The surface this nanobody covers on its target, a bacterial DUF5615 domain-containing protein, joins the N-terminus, a helix near the C-terminus, and nearby strands and loops. It mixes nonpolar side chains with acidic ones.

Target sequence: MRILLDENLDWRLARDLPEHTVESVPRIGWAGLTNGQLFVHAEDRFDVLITMDAGVTHQRNFGQHKIAVVILQARSNRLADTRPLMPKVLGLLESLESGKAVTVSYEQ

Starting nanobody: QLQLVESGGGLVQAGGSMRLSCAASGSIEYFLYGWHRQAPGKQRELVAAISRKKIIYDDSVKGRFTISRDNTKNTVYLQMNSLKVEDTAVYYCARINMLRREAEYWGQGTQVTVSS

Every structure and binding effect here comes from computation, not experiment. Residues are numbered sequentially along each chain, and each variant is made from, and compared with, the incumbent, the best design so far.

## Position 31

Does F to Q at position 31 make this a better binder?

Yes, it is predicted to, and the variant becomes the incumbent. In CDR1, F31 rests against target E19 and H20. Glutamine still touches E19 and adds hydrogen bonds to its backbone and to H20, while binder R95 gains a salt bridge with E19. This polar loop may be a poor match for an aromatic ring.

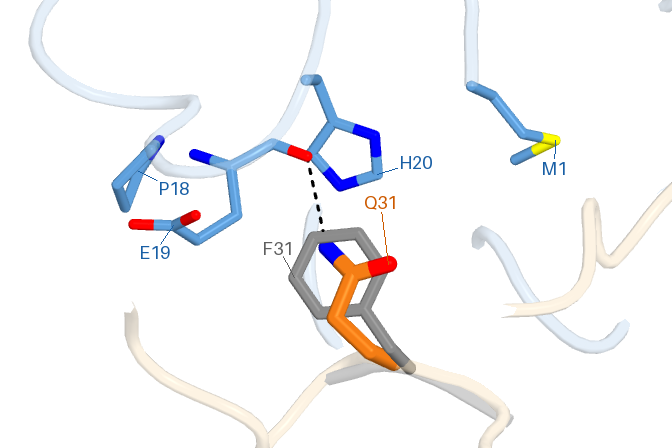
F (gray) to Q (orange) at position 31, with target M1, P18, E19 and H20 in blue. Throughout, dashed lines are the polar contacts of just the one model drawn; the text follows the consensus of the predictions, so the two can differ.

## Position 26

Does G to R at position 26 push affinity up or down?

Far down, in the prediction. G26 in CDR1 only grazes target E19, and with arginine the binder cannot be reliably placed. The loop may need glycine's small size or flexibility.

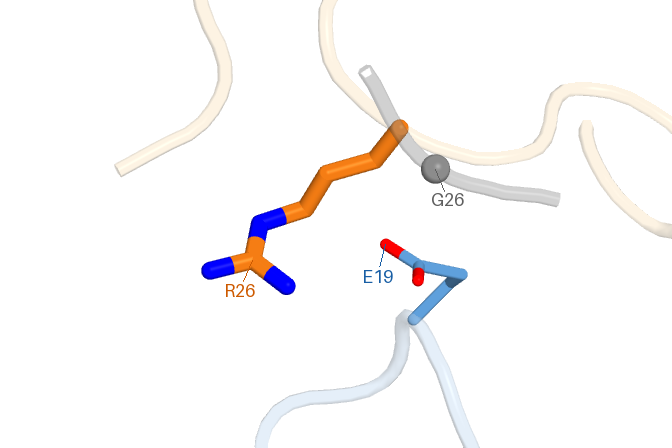
G to R at position 26, beside target E19.

## Position 100

After R to Y at position 100, does the nanobody bind more or less avidly?

Much less avidly, by computation. R100 in CDR3 forms a salt bridge with target D47, despite the like charge of target R2 nearby. Tyrosine yields no dependable complex, plausibly because it cannot replace that charge pairing.

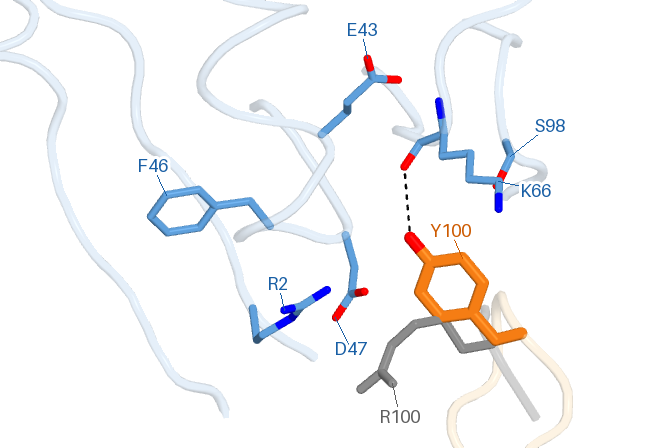
R to Y at position 100, near target R2, F46, D47 and K66.

## Position 98

Would M to F at position 98 be a step backward?

No, a predicted step forward, and it is carried on. Both CDR3 side chains nestle against target M1, L93 and E94, and binder L99 now reaches M1 too. The larger, stiffer ring probably fills this mostly nonpolar patch better.

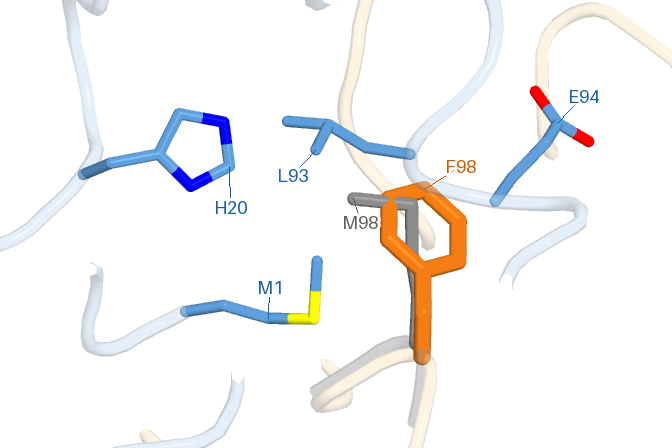
M to F at position 98, with target M1, H20, L93 and E94.

## Position 56

In what direction, if any, would I to T at position 56 move binding?

Modelled binding stays about where it is, so the incumbent remains. Neither residue at this CDR2 position makes lasting contact with the target.

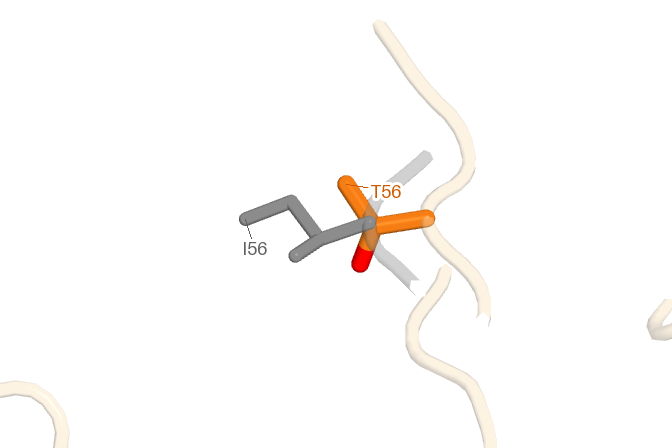
I to T at position 56, with no target residue close enough to draw.

## Positions 31 and 53

Would you keep or drop a variant with Q to L at position 31 and K to T at position 53?

Keep it; predicted binding improves, making it the incumbent. L31 still leans on target E19 but loses glutamine's hydrogen bonds. Binder R95 loses its salt bridge to E19, while binder S27 gains contact there. In CDR2, T53 trades lysine's hydrogen bonds to target S95 and the G91 backbone for one to target E94, which both residues lie against. Neither substitution can be credited alone.

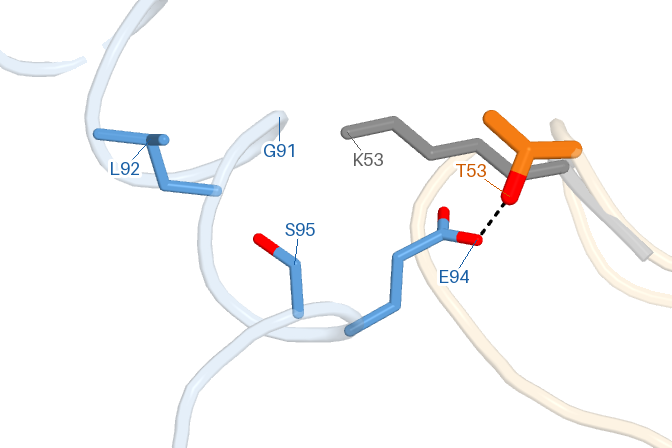
K to T at position 53, with target G91, L92, E94 and S95.

## Positions 97 and 99

Do N to K at position 97 and L to F at position 99 make a better binder?

No, a far worse one is predicted, with no trustworthy placement. In CDR3, N97 touches target M1 and hydrogen-bonds to D47, while L99 sits among target M1, D47, A68, L96 and E97. Either larger side chain might crowd the site.

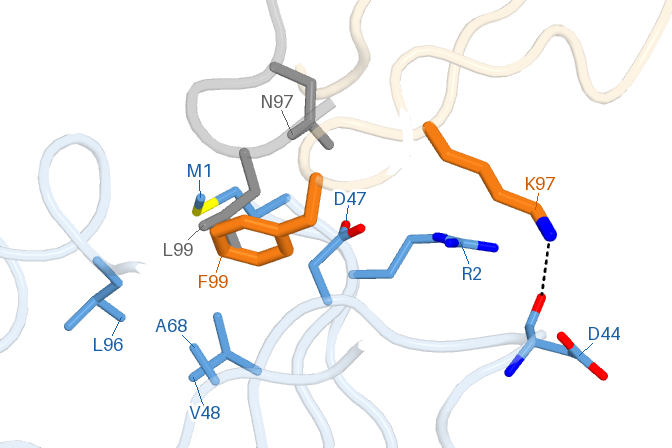
N to K at position 97 and L to F at position 99, near target M1, D47, A68 and L96.

## Position 98 again

Does F to N at position 98 push affinity up or down?

Down, as modelled. Asparagine hydrogen-bonds to the backbone of target E94 and L96, and binder T53 adds a backbone bond to E94. However, the ring's contacts with target M1 and L93 vanish, and binder N97 leaves M1. Nonpolar contact appears to be worth more here than extra hydrogen bonds.

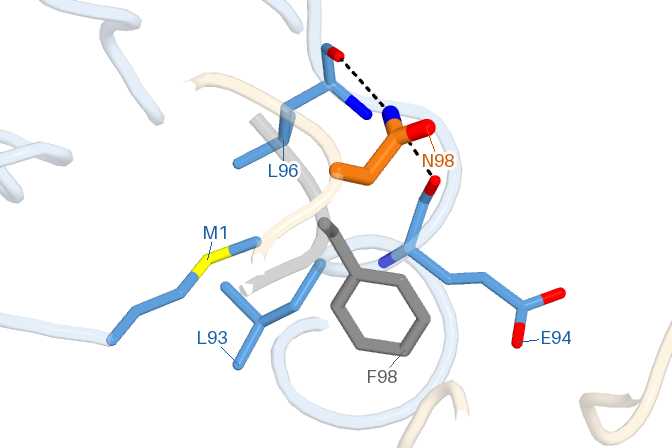
F to N at position 98, with target M1, L93, E94 and L96.

## Position 104

After E to L at position 104, is binding more or less avid?

Far less avid, the prediction says, and the bound arrangement becomes uncertain. E104 in CDR3 lies near the like-charged target D47, but also hydrogen-bonds to the backbone of target M1. Losing that bond may outweigh any relief from repulsion.

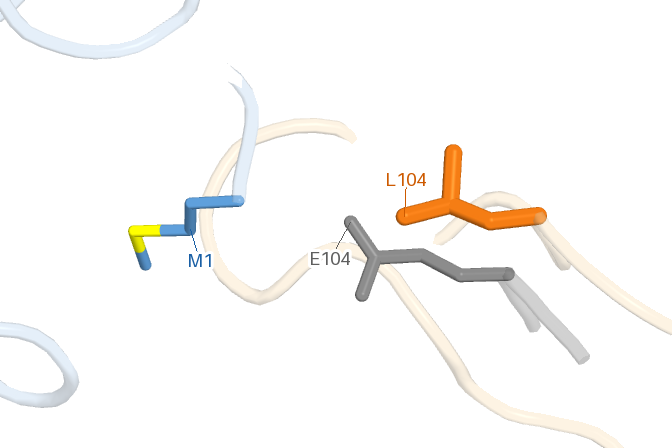
E to L at position 104, beside target M1.

## Position 99

Would L to Q at position 99 be a step backward?

Yes, computed binding worsens sharply, and no convincing complex emerges. A polar amide is probably a poor replacement for leucine against nonpolar target M1, A68 and L96.

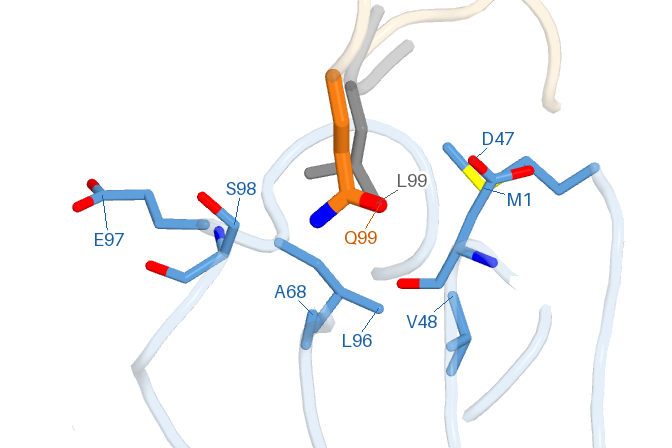
L to Q at position 99, among target M1, D47, A68, L96 and E97.

## Position 99 again

Which way, if any, would L to R at position 99 move binding?

Steeply downward, by prediction, leaving the binder's placement unresolved. Although leucine touches the acidic target D47 and E97, a long, charged side chain seems ill suited to its nonpolar neighbours.

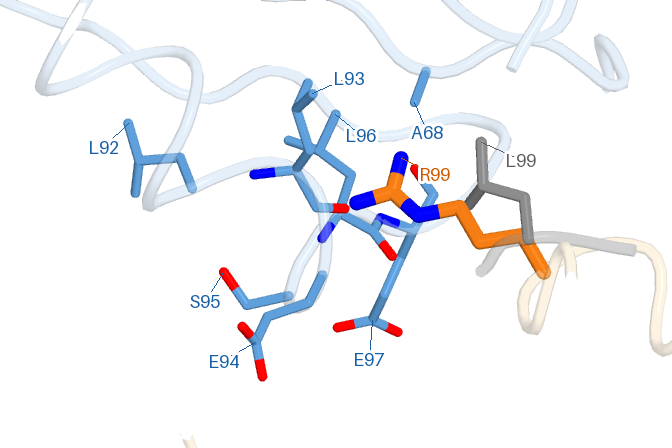
L to R at position 99, laid onto the incumbent's pose, near target A68, L93, L96 and E97.

## Positions 26 and 99

Would you keep or drop a variant with G to R at position 26 and L to Y at position 99?

Drop it; expected binding suffers badly, with no reliable fit to the target. R26 is already very damaging alone in an earlier design, so tyrosine's effect on the leucine site cannot be separated out.

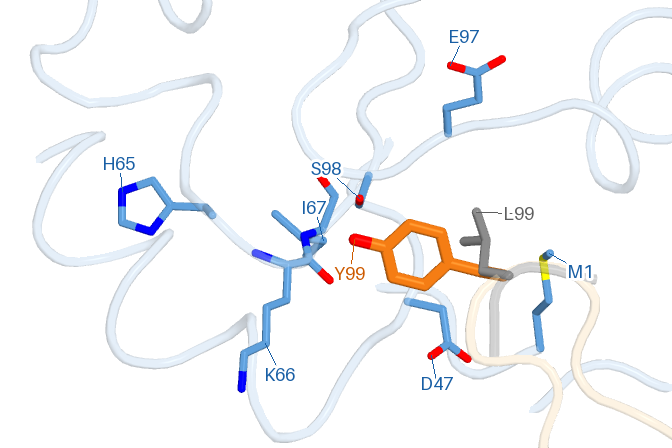
L to Y at position 99, near target M1, D47, K66 and E97.

## Position 31 again

Does L to G at position 31 make this a better binder?

No, a much worse one in the model. Glycine's backbone hydrogen-bonds to target E19, but leucine's side-chain contact disappears, as does the backbone bond from binder S27 to E19. A side chain here may help hold CDR1 in shape.

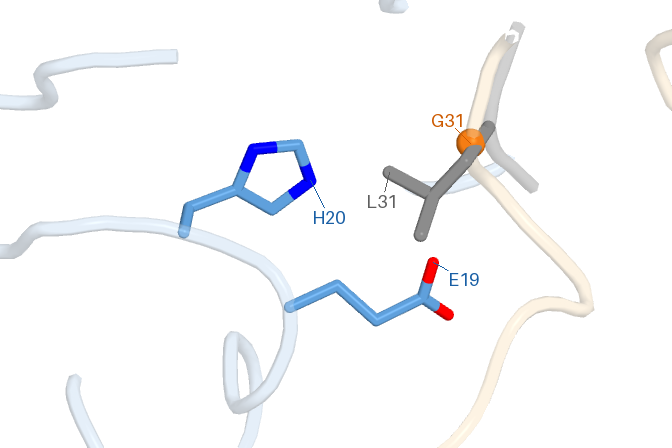
L to G at position 31, with target E19 and H20.

## Positions 53 and 99

Do T to V at position 53 and L to M at position 99 push affinity up or down?

Predicted affinity goes far down. Valine still touches target E94 but has no hydroxyl to bond with it. Methionine retains target M1, D47 and A68 yet exchanges L96 and E97 for S98, and binder N97 loses M1. Either substitution, or both, could be responsible.

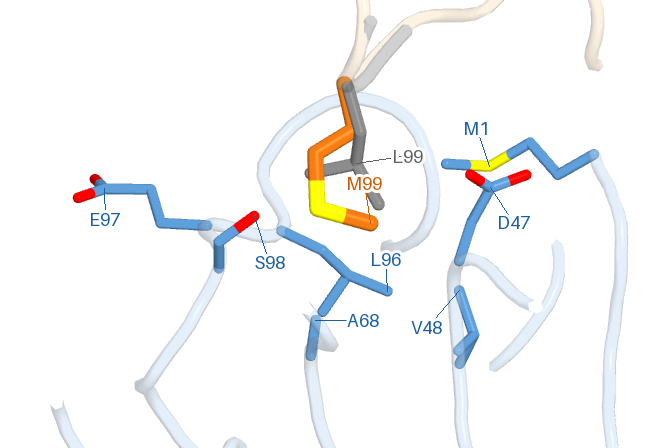
L to M at position 99, among target M1, D47, A68, L96, E97 and S98.

## Position 95

After R to N at position 95, does the nanobody bind more or less avidly?

Less avidly, it seems from the computation. R95 in CDR3 hydrogen-bonds to the backbone of target E19, whereas asparagine, presumably too short, makes no stable contact. Binder S27 also lets go of E19, and binder L99 of target A68, suggesting that arginine steadies both loops.

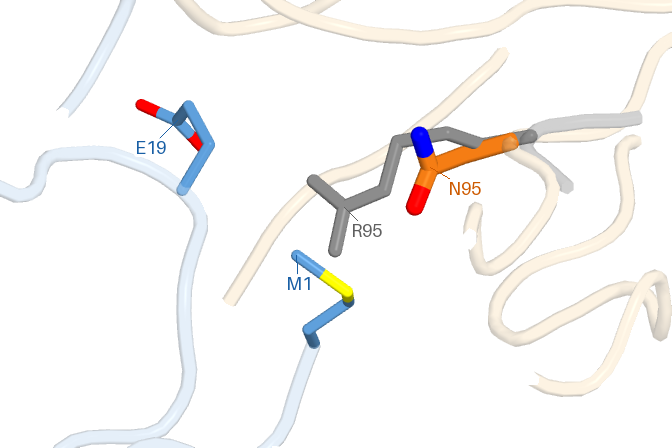
R to N at position 95, with target M1 and E19.

## Positions 56 and 101

Would I to T at position 56 with R to K at position 101 be a step backward?

No, a predicted step forward, and both are kept. Neither position, in CDR2 and CDR3 respectively, touches the target consistently before or after, so contacts do not explain the gain. T56 alone is about neutral in an earlier design, which hints at K101 or the combination, but K101 is never tested alone.

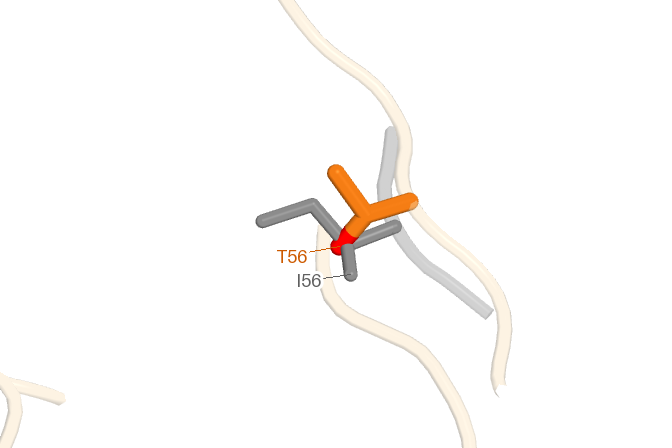
I to T at position 56, with no target residue within drawing range.

## What does this target want from a binder?

The best design is this last incumbent, carrying L31, T53, T56, F98 and K101. It is predicted to bind far better than the starting nanobody, with a confidently modelled interface.

Final sequence: QLQLVESGGGLVQAGGSMRLSCAASGSIEYLLYGWHRQAPGKQRELVAAISRTKITYDDSVKGRFTISRDNTKNTVYLQMNSLKVEDTAVYYCARINFLRKEAEYWGQGTQVTVSS

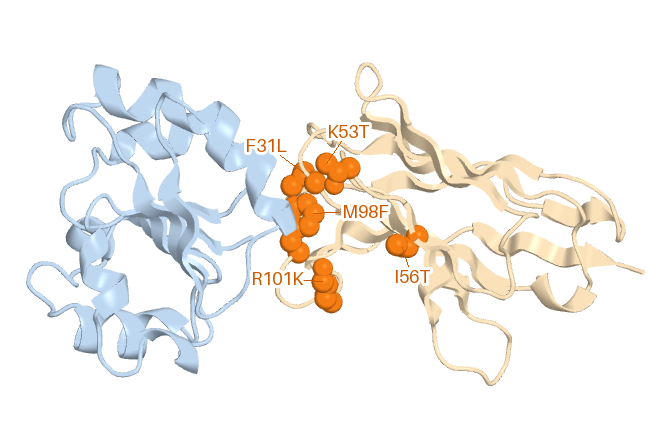
The whole final complex, with the target pale blue, the binder pale orange and side chains that differ from the start as orange spheres.

The predictions favor a nonpolar CDR3 centre: an aromatic ring at 98 against target M1 and L93, and leucine at 99 against target M1, A68 and L96. Polar anchors surround it, with binder N97 and R100 engaging target D47, and binder R95 and E104 bonding to the backbone of target E19 and M1 respectively.

Along the target helix, binder S51 and T53 offer hydroxyls to E94, and binder Y30 covers L90 and G91, though positions 30 and 51 go untested. Beside target E19, the predictions favor a medium-sized side chain at 31, leucine or glutamine.

They argue against glycine at 31, arginine at 26, a small polar residue at 98, polar or charged residues at 99, and giving up R95, R100 or E104, even where a like charge sits nearby.